# Editing a minibinder against methylmalonyl-CoA epimerase

The target was methylmalonyl-CoA epimerase from an unclassified member of the candidate division Zixibacteria, and the sequence used may be one domain of the protein.

Target sequence: MIEKIAHIGIAVRDIEKHLSLYRDVMGMKVGERVKVPDQGVEVVFLETGDTKIELLQPLNEDANINKFLEKRGEGQHHICLEVDDIEAELRKLEENGIQLIDKKPRKGACGEMVAFLHPKSTGGVLIELEQKKK

Starting minibinder, 85 residues: SKEETLKKLNEAKEMLQVMVDNKKNGKSPYLEYSKEEADEYFVFLASEPGMIDAAMILSAGDADADDYAFFKGNVEKAIAKLEAQ

Predicted complex (target, then binder):
């Protein structure tokens, strides 16, 4: 079952520039800030109730998210949905003809098991599934 | 396996170079590879570490020669890193 929105990811060129809005003007609490070299990004979480905003910044000029920023600009990058059983959800999605990027879960930025759906099956939205901690 | 991953990475690299060349010459990127064949490689690339944005950029239908070349360069780096292991 889909449990909740775990986070909404926003691609940015400079985290600190955007923290002037979210933290300093809007008063949101800044959570974990993590470099994820395997994904080519640095991320920071902004806490909002039971969900989070995740700002994603390129670590370097070779990071793939740079191409997203070039072609799409700063803005919404992906939506992460927390699920109770990621393998069961992936089977259900595949049985219903949804194109998966990940047929099997992989480790995400913070160590959680995740899998992505291909945006061609979702109306252009990059959807991430994240396994609920047990 | 490492061997299977390297094989698919090299195949994707070759395809991306063909698409770069076609786009630079004002041609369809899909002359040598059908859209269906290319999409299989794009899904594979998106599943590789750090390459999720390939799904949004390469499959969207508005990729240009610079886009294909950018991802080809990152595929080359992935190949070199895997070969060094």
């Amino acid at each position: 079952m889909i449990e909740k929105i775990a986070h909404i990811g926003i691609a940015v060129r400079d985290i600190e520039k955007h923290l002037s809005l979210y933290r300093d003007v809007m008063g949101m609490k800044v959570g974990e800030r993590v470099k994820v070299p395997d994904q080519g990004v640095e991320v920071v979480f902004l806490e909002t109730g039971d969900t989070k905003i995740e700002l994603l910044q390129p670590l370097n000029e070779d990071a793939n998210i740079n191409k997203f920023l070039e072609k799409r600009g700063e803005g919404q990058h992906h939506i992460c949905l927390e699920v109770d059983d990621i393998e069961a959800e992936l089977r259900k999605l595949e049985e219903n003809g949804i194109q998966l990027i990940d047929k099997k879960p992989r480790k995400g930025a913070c160590g959680e098991m995740v899998a992505f759906l291909h945006p061609k099956s979702t109306g252009g939205v990059l959807i991430e599934l994240e396994q609920k901690k047990k | 396996s490492k061997e299977e991953t390297l094989k698919k990475l090299n195949e994707a690299k070759e395809m991306l170079q063909v698409m770069v060349d076609n786009k630079k010459n004002g041609k369809s990127p899909y002359l040598e590879y059908s859209k269906e064949e290319a999409d299989e490689y794009f899904v594979f690339l998106a599943s590789e570490p750090g390459m999720i944005d390939a799904a949004m950029i390469l499959s969207a239908g508005d990729a240009d020669a610079d886009d294909y070349a950018f991802f080809k360069g990152n595929v080359e780096k992935a190949i070199a890193k895997l070969e060094a292991q």

The site included a helical stretch of the target bearing N64, F68 and the positively charged K67, K71 and R72, with D62 in the preceding loop. It extended across H77 to a largely nonpolar patch formed by I101, F116, H118, P119 and L126.

All structures and binding outcomes here were computed, with no experimental measurements behind them. Each mutant was made from the baseline, meaning the best design up to that point, and compared with it.

## Helix 1 and a nearby loop

The first mutant carried E32K, at a binder loop residue with no lasting contact with the target. The predicted binding outcome, relative to the baseline, was a wash. The lysine was just as detached, which probably explains why reversing the charge mattered so little. The edit was not kept.

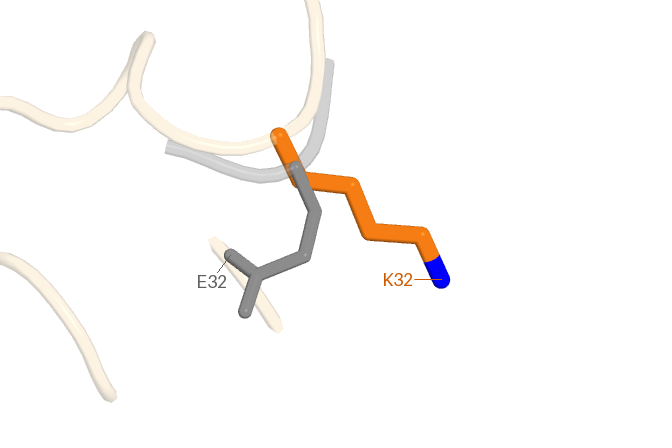
Close-up of E32K, with the old side chain gray and the new one orange; target residues, blue in these views, are too distant to be drawn. The close-ups each come from a single predicted structure, whose polar contacts are dashed; only those that persist from model to model count as bonds in the text.

K23V replaced a lysine in binder helix 1 that also had no regular partner on the target. For predicted binding, the edit was inconsequential. The valine found no partner either, and although binder I57 lost touch with target R72, the baseline stayed as it was.

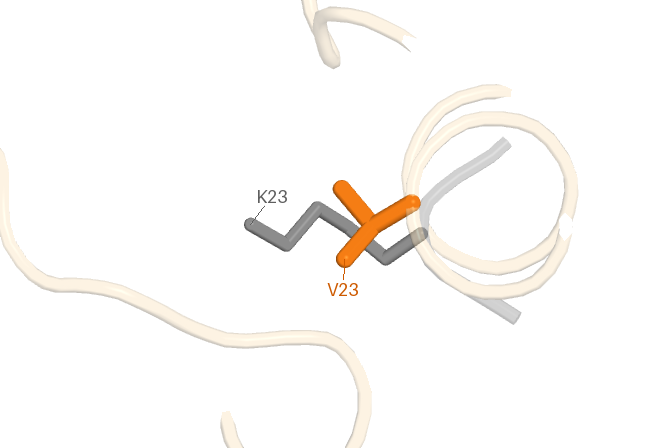
Close-up of K23V, with no target residue near enough to be drawn.

## Around target N64 and the helix that follows

In binder helix 4, F70R replaced a phenylalanine that rested against target N64 and K67. The prediction was a probable impairment. The arginine hydrogen-bonded to target N64 and to the backbone of target E61, D62 and A63, but it also set a positive charge beside target K67. Binder I52, D53 and A55 each gave up a contact as well. Repulsion and the loss of the ring may have outweighed the new hydrogen bonds, and the edit was dropped.

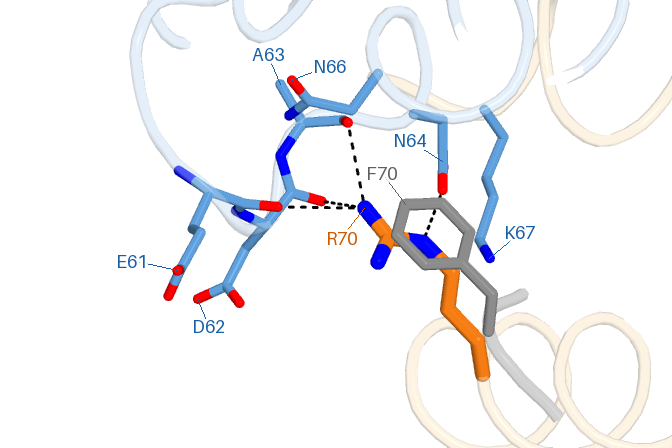
Close-up of F70R with target E61, D62, A63, N64, N66 and K67.

F70I exchanged the same ring, lying against target N64 and K67, for a branched aliphatic side chain. This mutant's modelled affinity was far lower than the baseline's. The complex could not be placed reliably, so no new contacts could be read. Taken with the arginine result, this suggested that the position needed a broad, flat ring and that hydrophobicity alone was insufficient. F70 stayed.

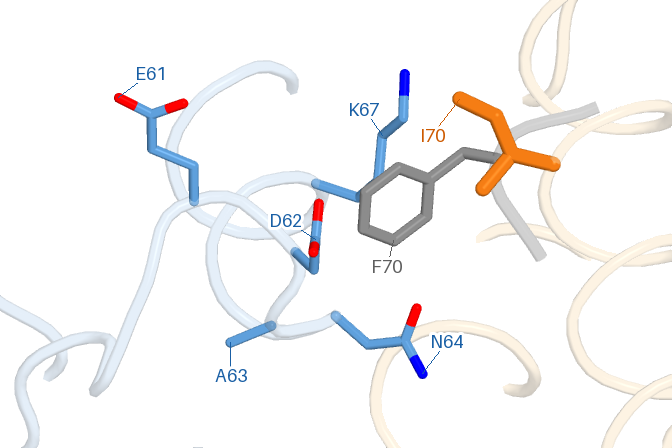
Close-up of F70I with target E61, D62, A63, N64 and K67.

M51A shortened a methionine, in the loop before binder helix 3, that only grazed target N64. Against the baseline, the computed outcome was a loss. The alanine grazed N64 too, while the nearby packing shifted: target P119, for example, now met binder M56 instead of A55. These contacts did not clearly explain the loss, and M51 was retained.

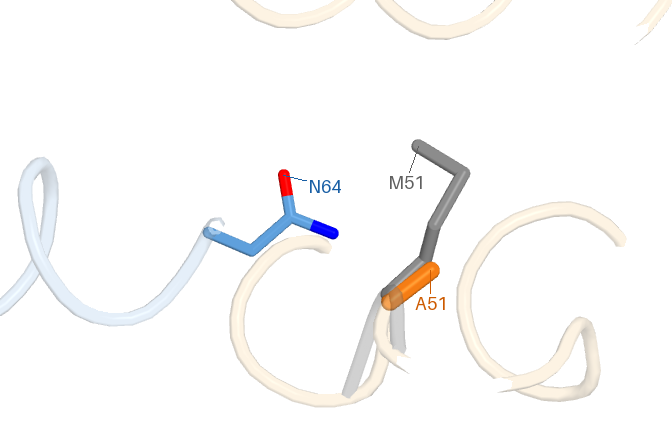
Close-up of M51A with target N64.

The next mutant combined I57V and K77F. Binder I57, in helix 3, nestled against target K67, F68, K71 and R72, while binder K77, in helix 4, formed a salt bridge with target D62. The pair was predicted to be harmful to binding. The valine reached only K67, and the phenylalanine made no persistent contact. Reduced packing, the missing salt bridge or both could have been responsible, and the pair was set aside.

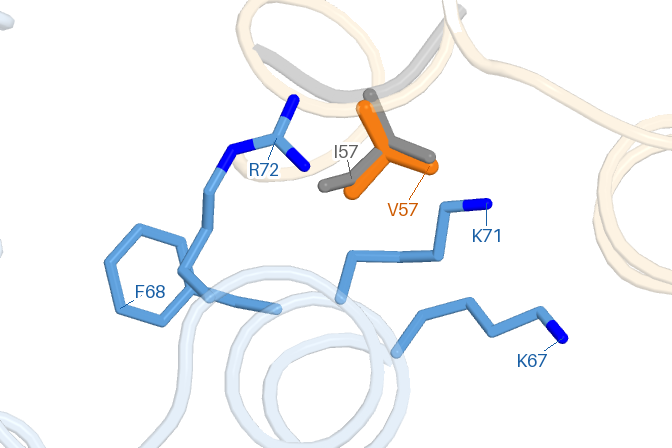
Close-up of I57V with target K67, F68, K71 and R72.

## The far end of helix 4

A78L enlarged an alanine in binder helix 4 that did not consistently touch the target. The calculation pointed to a probable improvement. The leucine stayed clear of the target too, so interface contacts offered no explanation. It may have helped the binder's own packing, though that is conjecture. This mutant became the baseline.

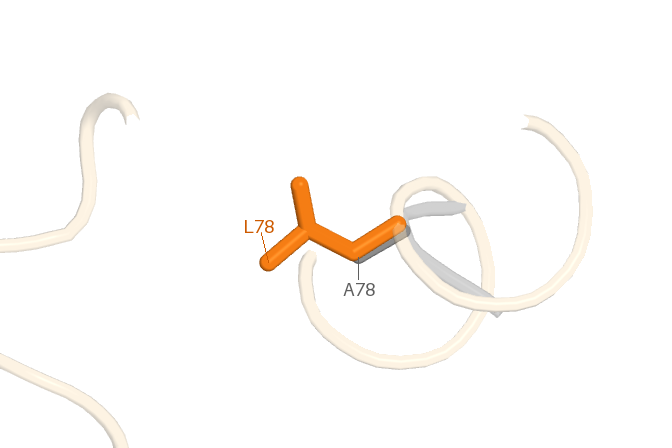
Close-up of A78L, with no target residue within drawing range.

E83K reversed a charge near the end of the same helix, where the glutamate had no stable target partner. The expected affinity was about the same as the baseline's. The lysine likewise made no lasting contact, and its charge was presumably too remote to matter. It was not carried forward.

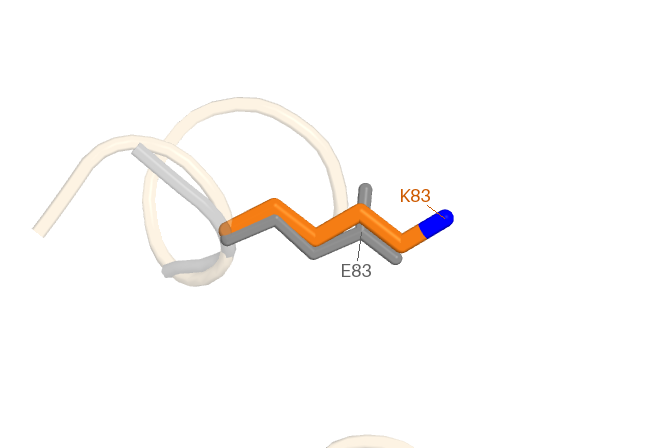
Close-up of E83K, with no target residue close enough to appear.

## The central helices and their neighbours

A55L changed an alanine in binder helix 3 that, in the current baseline, only brushed target I101, H118 and P119. The predicted binding outcome was a gain. The leucine settled against those same residues, probably filling nonpolar space that a methyl group could not. Binder D39 also gained a hydrogen bond to target H118, and the backbone of binder S47 gained one to target R106, while binder G50 lost its backbone bond to target D38. A55L joined A78L in the baseline.

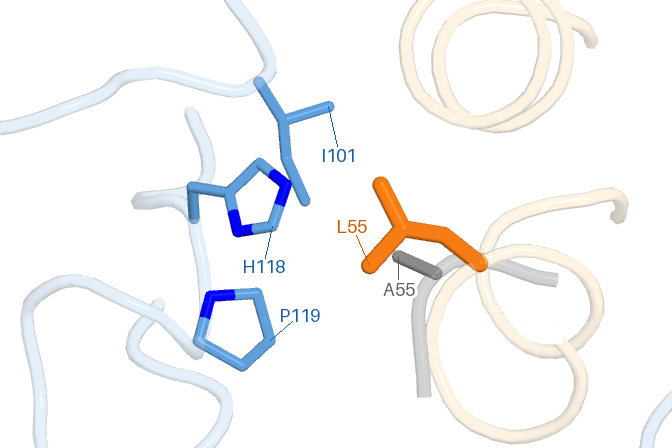
Close-up of A55L with target I101, H118 and P119.

I57R and A60Q came together in binder helix 3, where I57 lay against target K67, F68, K71 and R72 and A60 skimmed R72. For modelled binding, the combination was very harmful. No trustworthy arrangement of the complex emerged. An arginine would plausibly be repelled by this positive stretch, but the larger glutamine might also have crowded it, and their effects could not be separated. Neither was kept.

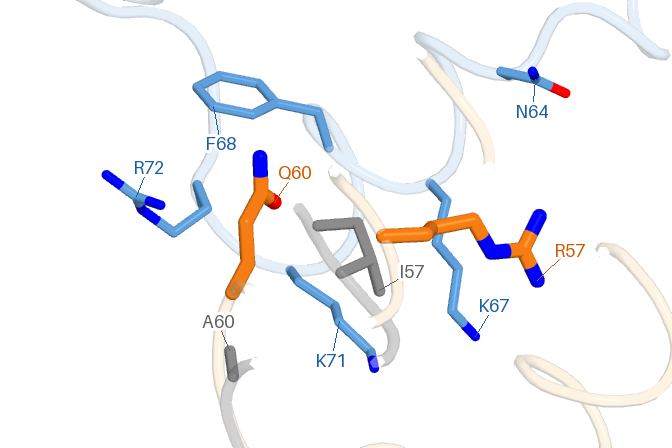
Close-up of I57R and A60Q with target N64, K67, F68, K71 and R72.

F71H put a smaller, more polar ring in place of a binder helix 4 phenylalanine that leaned on target N64 and K67. The result was a probable impairment of computed binding. The histidine kept those partners, although binder D53 lost its hydrogen bond to the backbone of target I65. Histidine probably offered a poorer nonpolar surface for the long carbon chain of the lysine, and the baseline was unchanged.

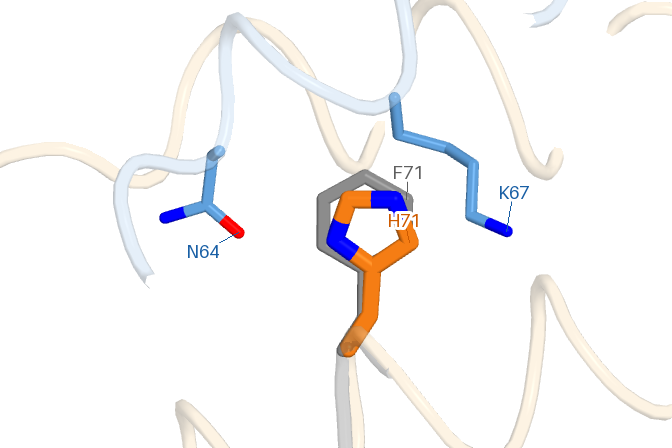
Close-up of F71H with target N64 and K67.

Another mutant paired P49F with I57V. Binder P49, at the end of helix 2, sat against target D38, and binder I57 against target K67, F68, K71 and R72. Its predicted affinity was higher than the baseline's. The phenylalanine made only glancing contact with target Q39, and the valine retained K67 and F68.

The surroundings rearranged too. Binder S47 met target I101 and hydrogen-bonded to D102, and binder M51 closed onto target N64. Binder A46 lost its packing against target I101, and both A46 and S47 lost backbone bonds to target R106. Removing the proline may have let this segment reseat, but neither edit was tested alone, so the credit belonged to the pair. Both entered the baseline.

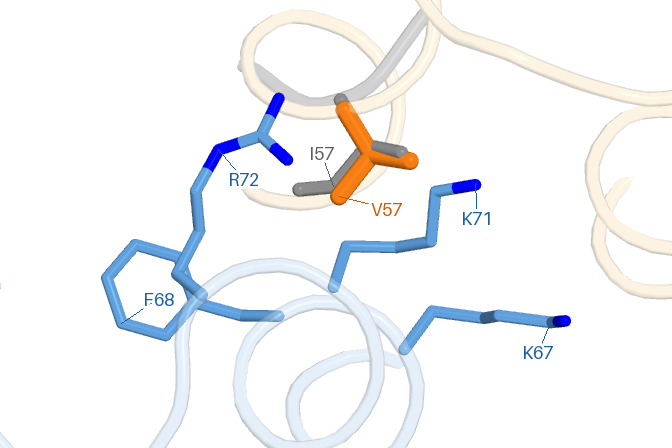
Close-up of I57V with target K67, F68, K71 and R72.

D67Q neutralized an aspartate in binder helix 4 that lay against target K67 and K71 and formed salt bridges with both, despite the like charge of target E70 nearby. With the baseline as the reference, the modelled outcome was a loss. The glutamine scarcely reached the lysines. Binder D64 also lost its salt bridge to target K71, and binder D62 switched its own from target R72 to K71. The negative charge appeared to anchor this network, so D67 stayed.

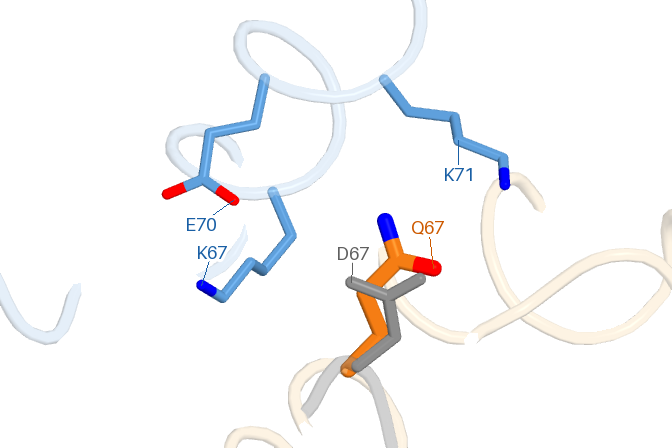
Close-up of D67Q with target K67, E70 and K71.

L55D and D67F were made together, replacing the binder leucine that covered target I101, H118 and P119 and the aspartate that paired with target K67 and K71. They were predicted to be severely harmful to binding. The binder shifted into a different pose, with D55 forming a salt bridge to target R72 and F67 hardly meeting the lysines. Binder D53 lost target I65 and H77, and binder M56 lost target L126. A charge facing a nonpolar patch and a ring facing positive charges both looked mismatched, although their shares of the loss were unknown. Both were discarded.

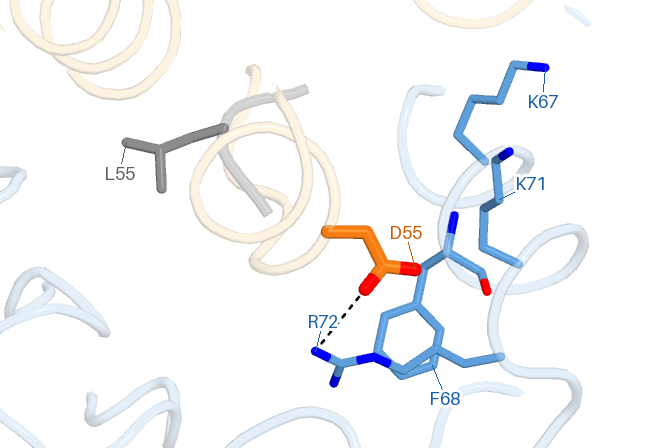
Close-up of L55D, with the old binder laid onto the new pose, beside target K67, F68, K71 and R72.

D53E lengthened an aspartate in binder helix 3 that touched target N64 and I65 and hydrogen-bonded to H77. The prediction was a probable wash. The glutamate preserved these interactions and also reached target F68, while binder I52 gained contact with target I101. Keeping the carboxylate seemed to matter more than the extra reach, and the baseline kept D53.

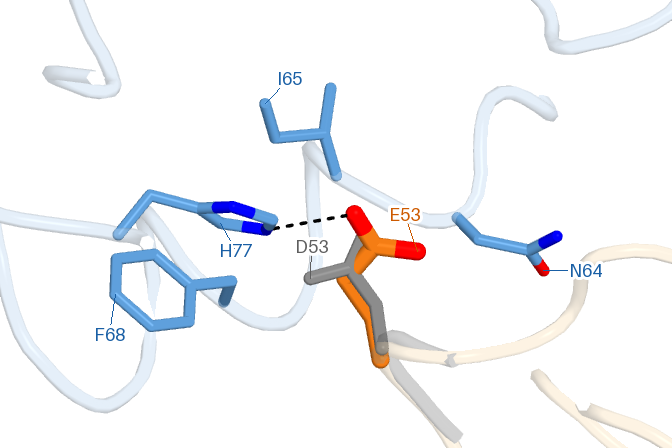
Close-up of D53E with target N64, I65, F68 and H77.

D53F was then combined with D62E. Binder D53 touched target N64 and I65 and bonded to H77, while binder loop residue D62 made a backbone hydrogen bond to target K71 and a salt bridge with R72. This mutant's computed affinity was lower than the baseline's. The phenylalanine spread across target V41, N64, I65, F68 and H77, but without the hydrogen bond. The glutamate kept the salt bridge but lost the backbone bond. Broader packing may not have repaid those polar losses, though neither edit could be blamed alone. The pair was dropped.

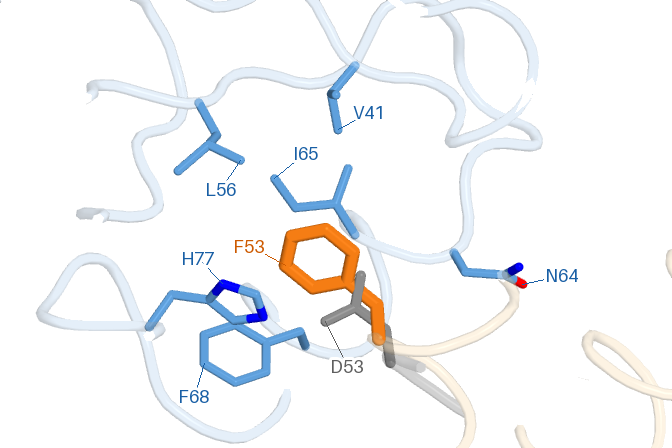
Close-up of D53F with target V41, L56, N64, I65, F68 and H77.

F71Q substituted a flexible amide for the binder ring resting on target N64 and K67. The predicted binding outcome, compared with the baseline, was a large loss. The glutamine hydrogen-bonded to N64 but no longer lay against K67, and binder S47, M51 and N74 each lost an interaction. Since histidine had done less harm in an earlier baseline, the position seemed to favor a ring, preferably a nonpolar one. F71 remained.

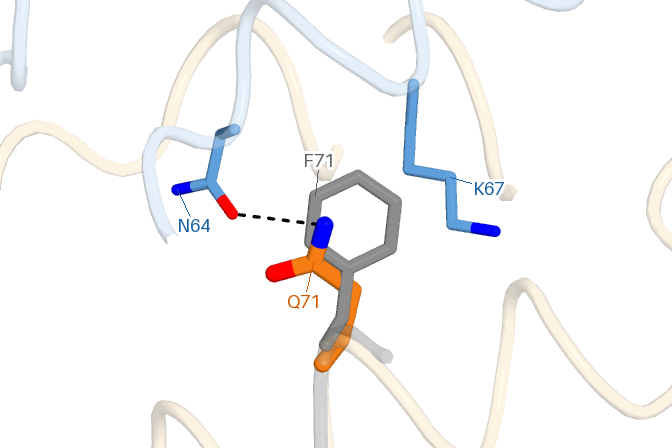
Close-up of F71Q with target N64 and K67.

## Helix 2 beside target I101

A46F enlarged an alanine in binder helix 2 that made only faint contact with target I101 and R106. For binding as modelled, it was harmful. The ring lodged against target I101, F116 and L126, but binder S47 lost target I101, binder I52 lost target F116, and binder M51 lost target N64. The phenylalanine apparently displaced neighbours that already served this surface, and it was not adopted.

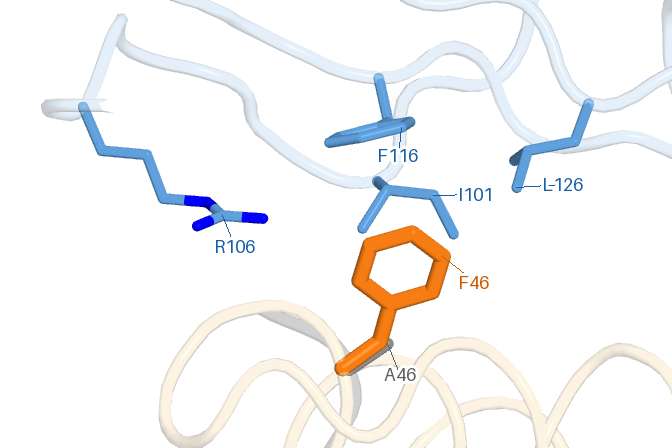
Close-up of A46F with target I101, R106, F116 and L126.

## The whole interface

The best design carried P49F, A55L, I57V and A78L. It was predicted to bind far better than the starting design, and its interface was modelled with confidence.

Final sequence: SKEETLKKLNEAKEMLQVMVDNKKNGKSPYLEYSKEEADEYFVFLASEFGMIDALMVLSAGDADADDYAFFKGNVEKLIAKLEAQ

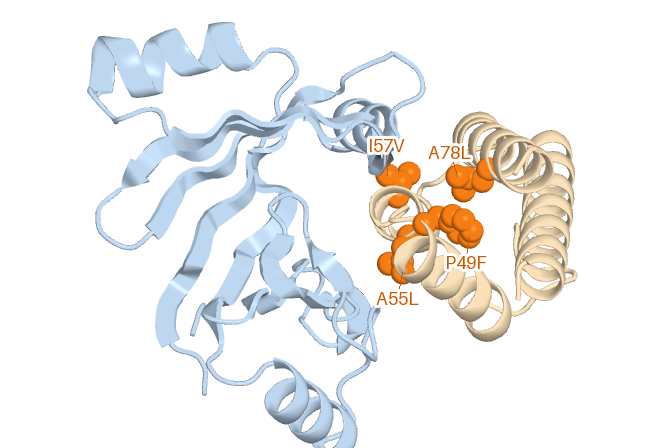
The whole final complex, with the target pale blue, the binder pale orange and the side chains that differ from the start shown as orange spheres.

On the target's nonpolar patch, the predictions favored leucine at binder position 55, against I101, H118 and P119. Binder I52 and M56, never edited, covered target F116, L126 and F68 beside it, while position 46 did better with alanine than with a bulky ring. Along the target's N64 and K67, they favored phenylalanine at binder positions 70 and 71, with methionine at 51 nearby. Valine at 57 was favored together with F49, but not with F77.

Among the polar positions, the predictions favored a negative charge at binder 67, facing target K67 and K71, and either aspartate or glutamate at 53 to bond with target H77. The best design also retained salt bridges from binder D39, D62, D64 and K77 to target K120, R72, K71 and D62, respectively. Away from the target, surface charge reversals changed little, although leucine at binder 78 was favored for reasons the contacts did not reveal.

The predictions argued against placing positive charge beside the target's lysine-rich helix, trading the helix 4 rings for polar or branched side chains, and adding bulk that pushes existing contacts aside.